The target is a sigma-70 family RNA polymerase sigma factor from Enterococcus, possibly a single domain of it.

Target sequence: MTEKQLELAKLAVKGNKTAYEELLIQEYDYIYRTAFLYLHSQEDALDAVQEATFQGMRTIRKLVQPEYFYTWFTRILIRTSGKILTKRGNTQQIPLEEVAVPIEDFSGSSETSMDLTEAMKKINQNYREVLQLFYYQDFSIKEISRLLKIPEGTVKTYLARGRQQLQQFLGGNYYE

Starting minibinder: MRKLLEEIKKQMKHPEAMERLEELIERGGLTPEEFREIIKEFPDLSERDLILVLIAAIMFSPQ

The predicted pose of the binder on its target:
Amino acid sequence: MTEKQLELAKLAVKGNKTAYEELLIQEYDYIYRTAFLYLHSQEDALDAVQEATFQGMRTIRKLVQPEYFYTWFTRILIRTSGKILTKRGNTQQIPLEEVAVPIEDFSGSSETSMDLTEAMKKINQNYREVLQLFYYQDFSIKEISRLLKIPEGTVKTYLARGRQQLQQFLGGNYYE
Amino acid sequence: MRKLLEEIKKQMKHPEAMERLEELIERGGLTPEEFREIIKEFPDLSERDLILVLIAAIMFSPQ
């Protein structure tokens, strides 16, 4: 966060809408990409950003320390994205039949024709969330624990399980 | 490890970002800071290529 962004955040927490909007505009690419990595859909990511922007405007006065503005907004964005993902999953996806027991990805030793990005979709949603927070957003285990309200030990377990699932879905032979 | 990197290289559609990514991995792995540098340096990464870079960051993180 730059010194200019901190000054804007101080204004935003006092209700200045222009400052609030400017903060989001300055980091729009990062904000959009956060939602996209969660939702894997441009349309849903734009909807999540729009909804998070609205919810943040309603609650910005509750932010005690302006220097945490982007962490605070990311929390809202992640919650909004999770709601959209839940609704979408009920609408289209694979009916839970066989997919609900996914552990052993039977294409693990399969060929190289697999789109690697599909492996990210197969990871348990909770594990994927923690992987994204740690590797993309560079949150510490302690920060992730506070954000998601889970113990630090659970965060570590989710990181390990998420990496393991990713390796399995990428087809273990790639990482000898 | 090399098989995964080769497959990412085949699927990546951004040669300059891929070259940068490969260089960093060969030096010892991709830190979160280096991942953010790639994202800033190549704002034209597609959403698909962004996911590929994220996979690399997870799987080739330093020790």
């Amino acid at each position: 966060m730059t010194e200019k962004q901190l000054e804007l955040a101080k204004l935003a927490v006092k209700g200045n809408k222009t400052a609030y909007e400017e903060l989001l505009i300055q980091e729009y690419d990062y904000i959009y990409r956060t939602a996209f990595l969660y939702l894997h859909s441009q349309e849903d990511a734009l909807d999540a950003v729009q909804e998070a922007t609205f919810q943040g405007m309603r609650t910005i006065r509750k932010l005690v320390q302006p220097e945490y503005f982007y962490t605070w907004f990311t929390r809202i964005l992640i919650r909004t994205s999770g709601k959209i993902l839940t609704k979408r999953g009920n609408t289209q996806q694979i009916p839970l039949e066989e997919v609900a027991v996914p552990i052993e990805d039977f294409s693990g030793s399969s060929e190289t024709s697999m789109d690697l990005t599909e492996a990210m979709k197969k990871i348990n949603q909770n594990y994927r969330e923690v992987l994204q927070l740690f590797y993309y957003q560079d949150f510490s285990i302690k920060e992730i624990s506070r954000l998601l309200k889970i113990p630090e030990g659970t965060v570590k377990t989710y990181l390990a399980r998420g990496r393991q699932q990713l390796q399995q879905f990428l087809g273990g032979n790639y990482y000898e | 490890m090399r098989k995964l990197l080769e497959e990412i290289k085949k699927q990546m559609k951004h040669p300059e970002a891929m070259e940068r990514l490969e260089e960093l991995i060969e030096r010892g792995g991709l830190t979160p800071e280096e991942f953010r540098e790639i994202i800033k340096e190549f704002p034209d990464l597609s959403e698909r290529d962004l996911i590929l870079v994220l996979i690399a960051a997870i799987m080739f993180s330093p020790q």

All structures and binding effects here are model predictions, so experiments might show something different.

## Mutant 1: p.Arg36Ala

Binder Arg36, in helix 3, only grazes target Tyr136 and Asp138. Would you keep a swap to alanine or drop it?

Prediction: Either way; modelled binding hardly shifts, so the parent sequence, the best design so far, stays unchanged. Alanine makes no lasting contact, suggesting that arginine contributes little in this design.

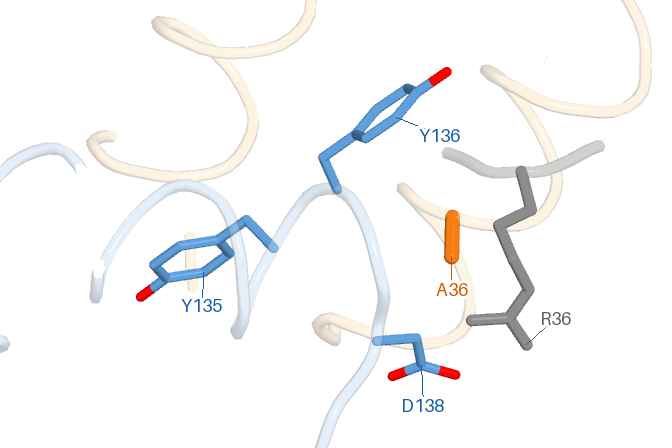
p.Arg36Ala near target Tyr136 and Asp138, with the old side chain gray, the new one orange and target residues blue. Dashes in these pictures mark polar contacts in a single prediction; only those that persist from model to model count as bonds in the text.

## Mutant 2: p.Ile58Gln

Binder Ile58, in helix 4, nestles among target Met120, Leu131, Tyr135 and Leu166, and its backbone hydrogen-bonds to Arg163. In which direction does glutamine push binding?

Prediction: Steeply downward in the model, so the swap is dropped. No reliable bound arrangement emerges, probably because burying a polar amide in this greasy pocket is costly.

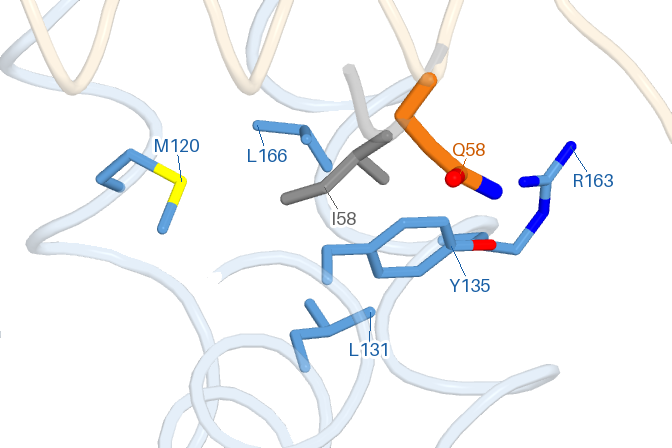
p.Ile58Gln overlaid on the parent's pose, among target Met120, Leu131, Tyr135 and Leu166.

## Mutant 3: p.Ile58Phe

Phenylalanine now replaces binder Ile58 in that same hydrophobic pocket. How does this mutant stack up against the parent sequence?

Prediction: Behind it on computed binding, so isoleucine stays. The ring touches target Leu131, Tyr135 and Leu166, but the Met120 contact and Arg163 hydrogen bond disappear. The pocket apparently selects for shape as well as greasiness.

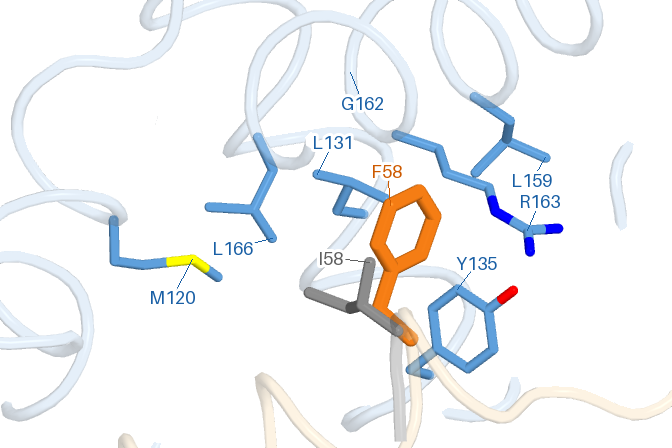
p.Ile58Phe among target Met120, Leu131, Tyr135, Arg163 and Leu166.

## Mutant 4: p.Glu47Lys

Binder Glu47, in helix 4, hydrogen-bonds to target Tyr32 and Gln42 and rests against Phe36. Does lysine make the association less stable?

Prediction: Yes, the modelled association becomes far less stable, and the swap is rejected. Lysine retains only target Phe36, while binder Ile51 loses target Phe36 and His40. A likely cause is that lysine cannot accept hydrogen bonds as glutamate does.

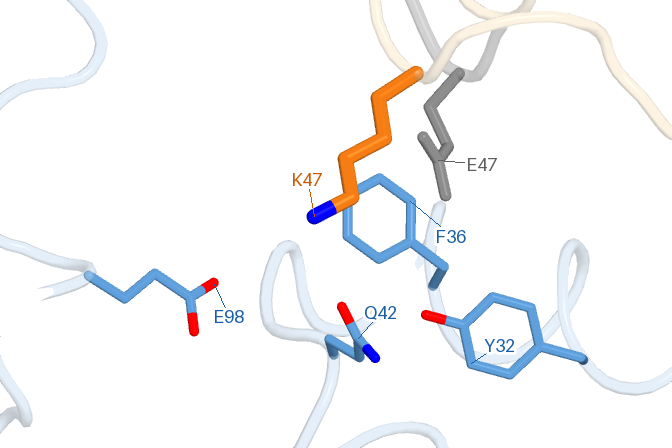
p.Glu47Lys beside target Tyr32, Phe36 and Gln42.

## Mutant 5: p.Leu52Met

Binder Leu52, in helix 4, lies against target Leu116 and Thr117. Does methionine cost us anything in binding?

Prediction: No cost; expected binding holds, though without a gain the parent sequence stands. Methionine keeps only target Thr117, while binder Phe35 picks up target Leu37. Either hydrophobic side chain seems adequate.

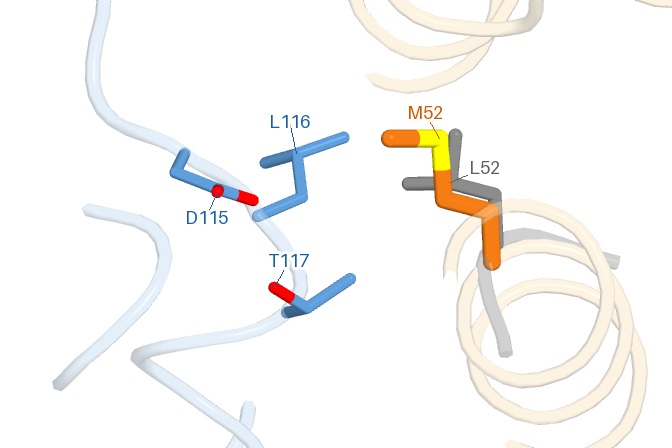
p.Leu52Met beside target Leu116 and Thr117.

## Mutant 6: p.Leu50Phe

Binder Leu50, in helix 4, contacts target Arg33 and Leu37. Would you keep a phenylalanine here or drop it?

Prediction: Keep it; computed binding improves, and p.Leu50Phe joins the parent sequence. The ring holds those partners and also reaches target Tyr136. This broader packing plausibly outweighs losses elsewhere, including hydrogen bonds to target Arg33 and Gln42.

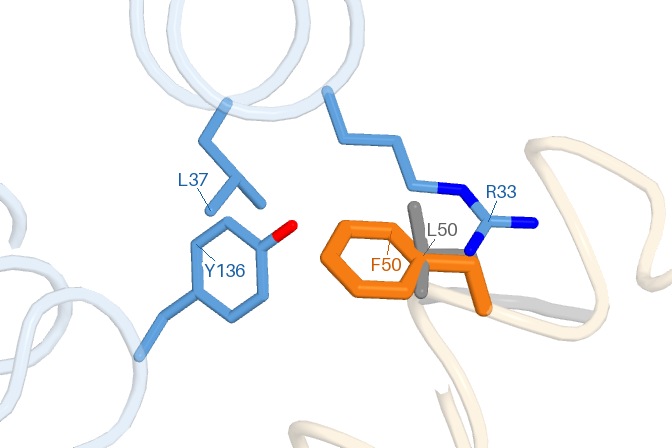
p.Leu50Phe with target Arg33, Leu37 and Tyr136.

## Mutant 7: p.Arg36Glu

In the updated parent sequence, binder Arg36 forms a salt bridge with target Asp138. Which way does glutamate push binding?

Prediction: Sharply downward in the model, so arginine stays. The mutant cannot be placed on the target with confidence. Since alanine is tolerated in the starting design, repulsion from target Asp138 may matter more than losing the bridge.

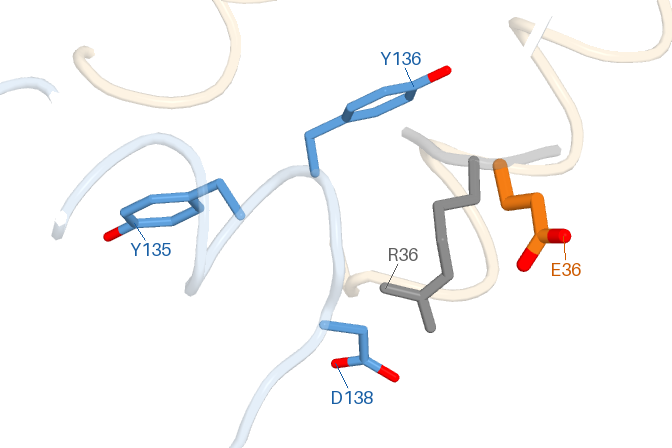
p.Arg36Glu overlaid on the parent's pose, near target Tyr136 and Asp138.

## Mutant 8: p.Leu4Glu

Binder Leu4, in helix 1, leans on target Leu116, Leu170 and Tyr174. Does glutamate destabilize the association?

Prediction: No, computed stability is about the same, and the parent sequence is retained. Glutamate touches only target Leu170, and helix 1 sheds other contacts. Gains between binder helix 3 and target Tyr30, Tyr136 and Asp138 may compensate.

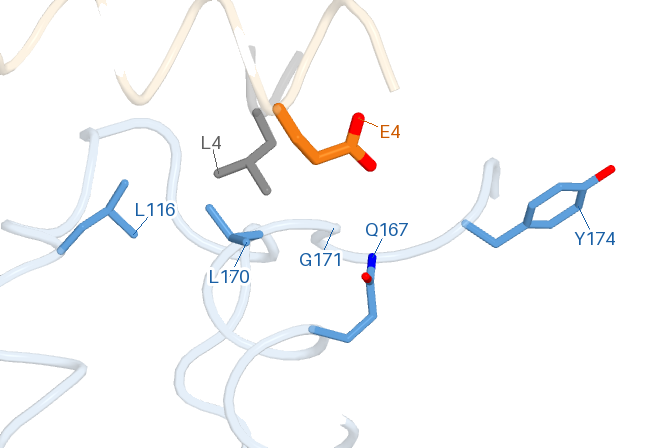
p.Leu4Glu near target Leu116, Leu170 and Tyr174.

## Mutant 9: p.Ile51Tyr

Binder Ile51, in helix 4, sits between target Phe36, Thr117 and Met120. Does tyrosine cost us any binding?

Prediction: Yes, a large loss is expected, and the swap is discarded. Tyrosine trades target Phe36 for Leu37 and keeps the rest. That alone hardly explains the drop; perhaps the bulky ring and its hydroxyl fit poorly here.

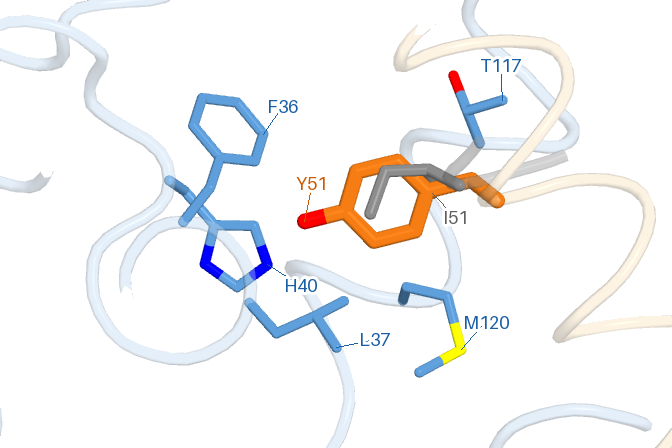
p.Ile51Tyr among target Phe36, Leu37, Thr117 and Met120.

## Mutant 10: p.Met1Gln

Binder Met1, at the chain's tip, shares a backbone-to-backbone hydrogen bond with target Tyr174. Is glutamine a swap to keep or to drop?

Prediction: Either would do; modelled binding is essentially unmoved, and methionine remains. Glutamine merely brushes target Tyr174 and Tyr175, so the terminal hydrogen bond looks dispensable.

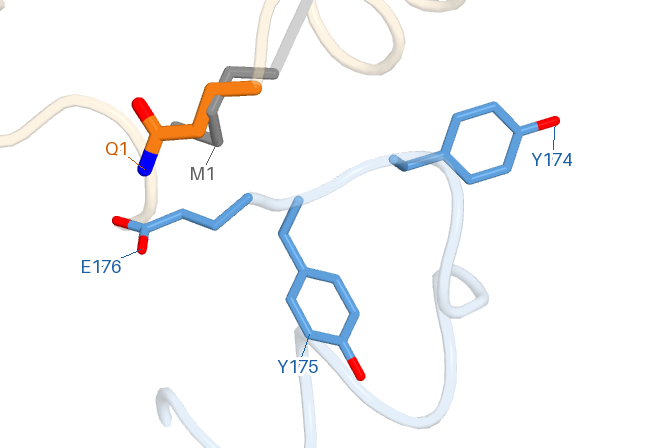
p.Met1Gln near target Tyr174 and Tyr175.

## Mutant 11: p.Met59Phe

Binder Met59, in helix 4, meets target Leu166, Gln167 and Tyr175. How does the phenylalanine mutant compare with the parent sequence?

Prediction: Roughly level on computed binding, so it is not carried forward. The ring exchanges target Tyr175 for Leu170, with mixed gains and losses elsewhere. This site seems to have room for either hydrophobic shape.

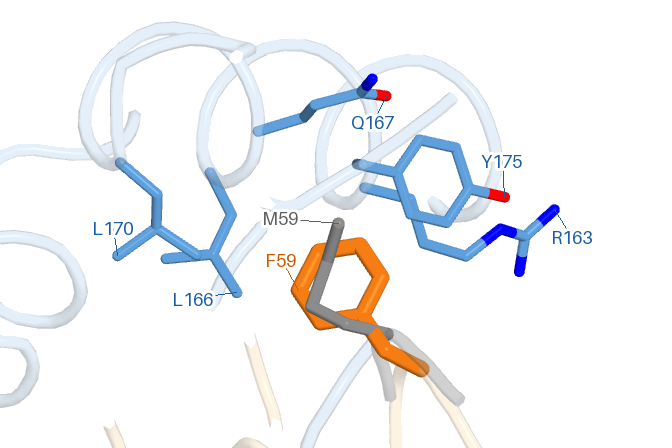
p.Met59Phe beside target Leu166, Gln167, Leu170 and Tyr175.

## Mutant 12: p.Ile39Leu

Binder Ile39, in helix 3, rests on target Arg33. In which direction does leucine move binding?

Prediction: Upward in the model, and p.Ile39Leu enters the parent sequence. Leucine contacts target Tyr136 instead, while the backbone of binder Phe42 hydrogen-bonds to target Arg33. Moving the side chain's branch point may let helix 3 settle more comfortably, although some contacts elsewhere are lost.

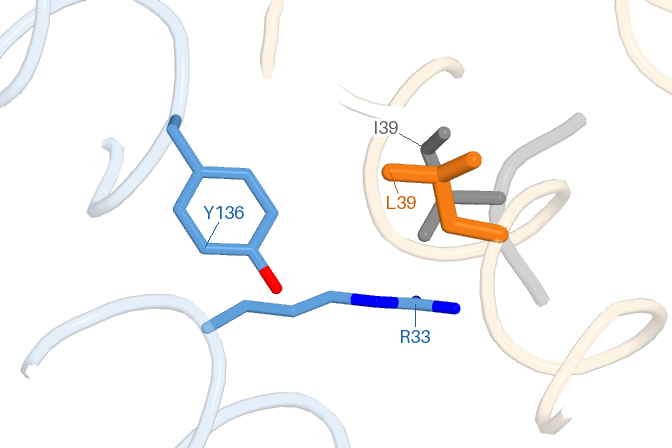
p.Ile39Leu with target Arg33 and Tyr136.

## Mutant 13: p.Leu24Ile

Binder Leu24, in helix 2, has no persistent target partner. Where does the isoleucine mutant stand against the parent sequence?

Prediction: About even on expected binding, and leucine stays. Isoleucine also makes no lasting contact, which probably explains the indifference.

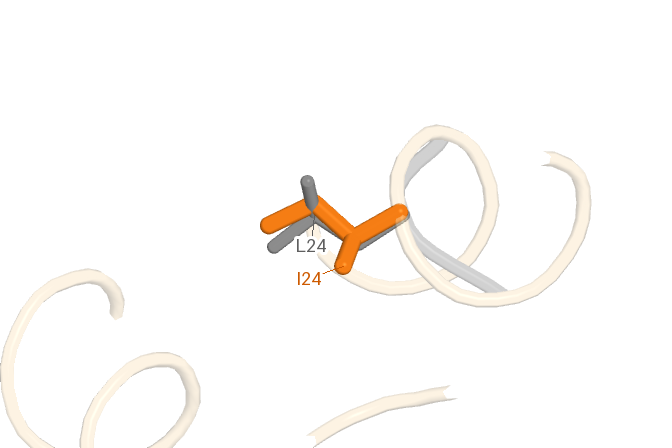
p.Leu24Ile, with no target residue close enough to draw.

## Mutant 14: p.Pro32Asp

Binder Pro32, in helix 3, tucks against target Tyr135 and Asp138. Does aspartate make the association less stable?

Prediction: Yes, much less stable in the model, so proline remains. Aspartate loses target Tyr135 and puts a negative charge beside Asp138. Repulsion is a likely contributor, echoing p.Arg36Glu.

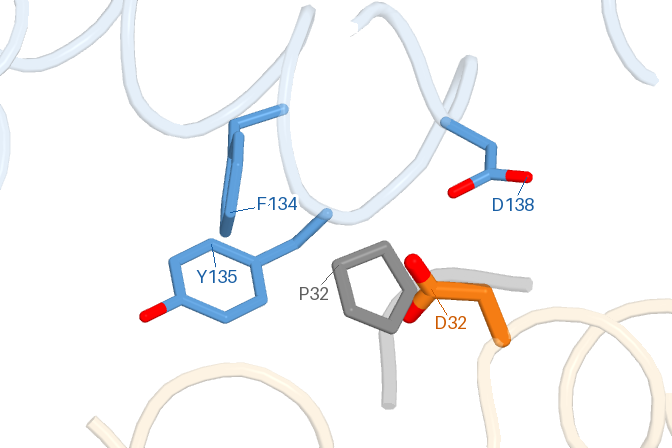
p.Pro32Asp beside target Tyr135 and Asp138.

## Mutant 15: p.Ser61Lys

Binder Ser61, in the loop after helix 4, touches target Tyr135. Does lysine cost us anything?

Prediction: Yes, computed binding falls, and the swap is dropped. Lysine keeps target Tyr135 but also lies against Arg163, where the positive charges probably repel.

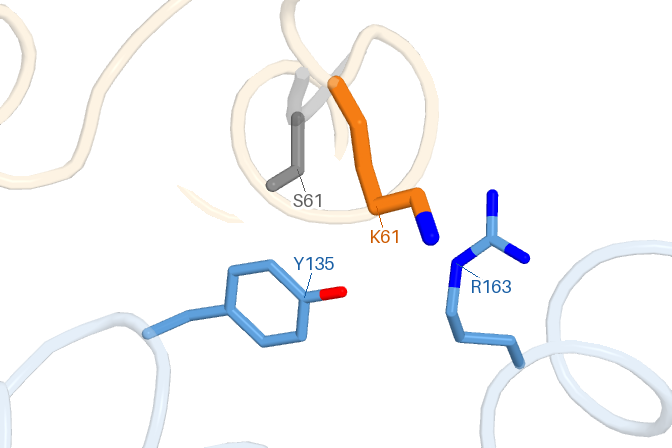
p.Ser61Lys near target Tyr135 and Arg163.

## Mutant 16: p.Pro32Trp

Tryptophan replaces binder Pro32, the neighbor of target Tyr135 and Asp138. Would you keep this mutant or drop it?

Prediction: Drop it; modelled binding suffers badly. With no dependable bound structure, the cause is uncertain, but the large ring may not fit. Together with aspartate, it suggests that this spot favors compact, uncharged proline.

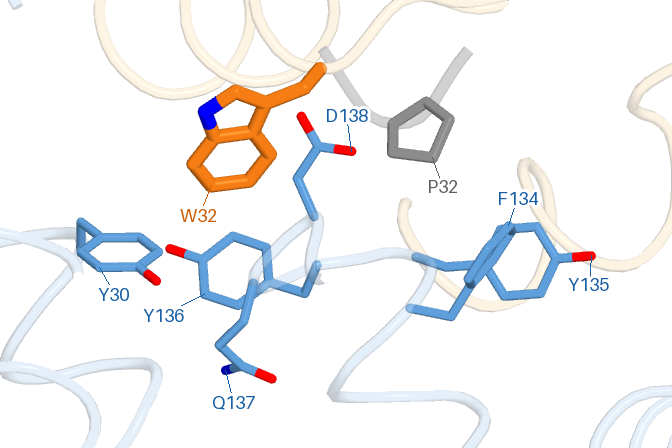
p.Pro32Trp overlaid on the parent's pose, near target Phe134, Tyr135 and Asp138.

## Mutant 17: p.Glu47Tyr

Binder Glu47 now hydrogen-bonds to target Tyr32 and lies against Phe36. Which way does tyrosine push binding?

Prediction: Downward in the model, so glutamate stays. Tyrosine retains target Phe36 but loses Tyr32, as lysine does, suggesting that the carboxylate's hydrogen bond matters.

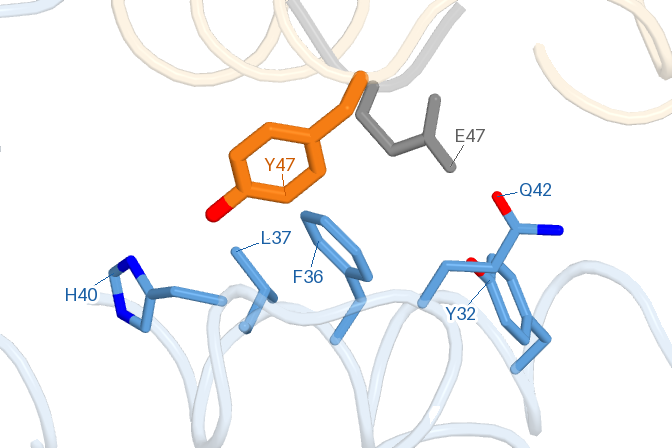
p.Glu47Tyr beside target Tyr32, Phe36 and Gln42.

## What this target wants

The best design combines p.Leu50Phe and p.Ile39Leu and is predicted to bind far better than the starting one.

Final sequence: MRKLLEEIKKQMKHPEAMERLEELIERGGLTPEEFREILKEFPDLSERDFILVLIAAIMFSPQ

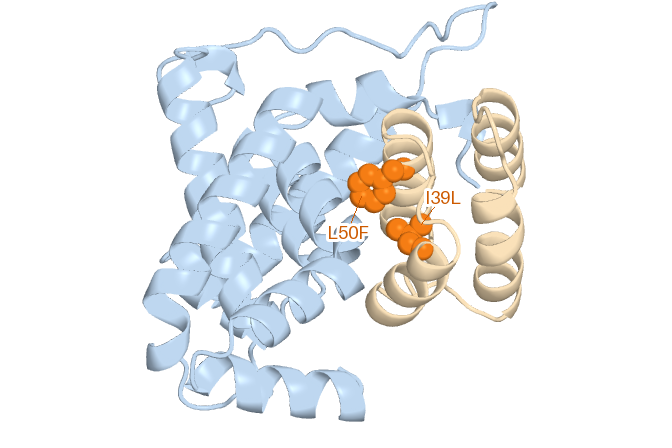
The final complex, with the target pale blue, the binder pale orange and the changed side chains, Leu39 and Phe50, as orange spheres.

The predictions favor a well-fitted hydrophobic face on binder helix 4. Ile58 suits the pocket of target Met120, Leu131, Tyr135 and Leu166, and Ile51 suits the surface at target Thr117 and Met120. An aromatic ring at binder position 50 spans target Arg33, Leu37 and Tyr136, with binder Leu39 joining it at that tyrosine. Around this core, they favor proline at binder position 32 and glutamate at 47, hydrogen-bonded to target Tyr32. Binder positions 1, 4, 24, 52 and 59 each tolerate the single swap tried.

The predictions disfavor negative charge at binder positions 32 and 36, near target Asp138, and positive charge at binder position 61, near target Arg163. They also argue against glutamine at binder position 58, lysine at 47, and the aromatic rings tried at 32, 47, 51 and 58.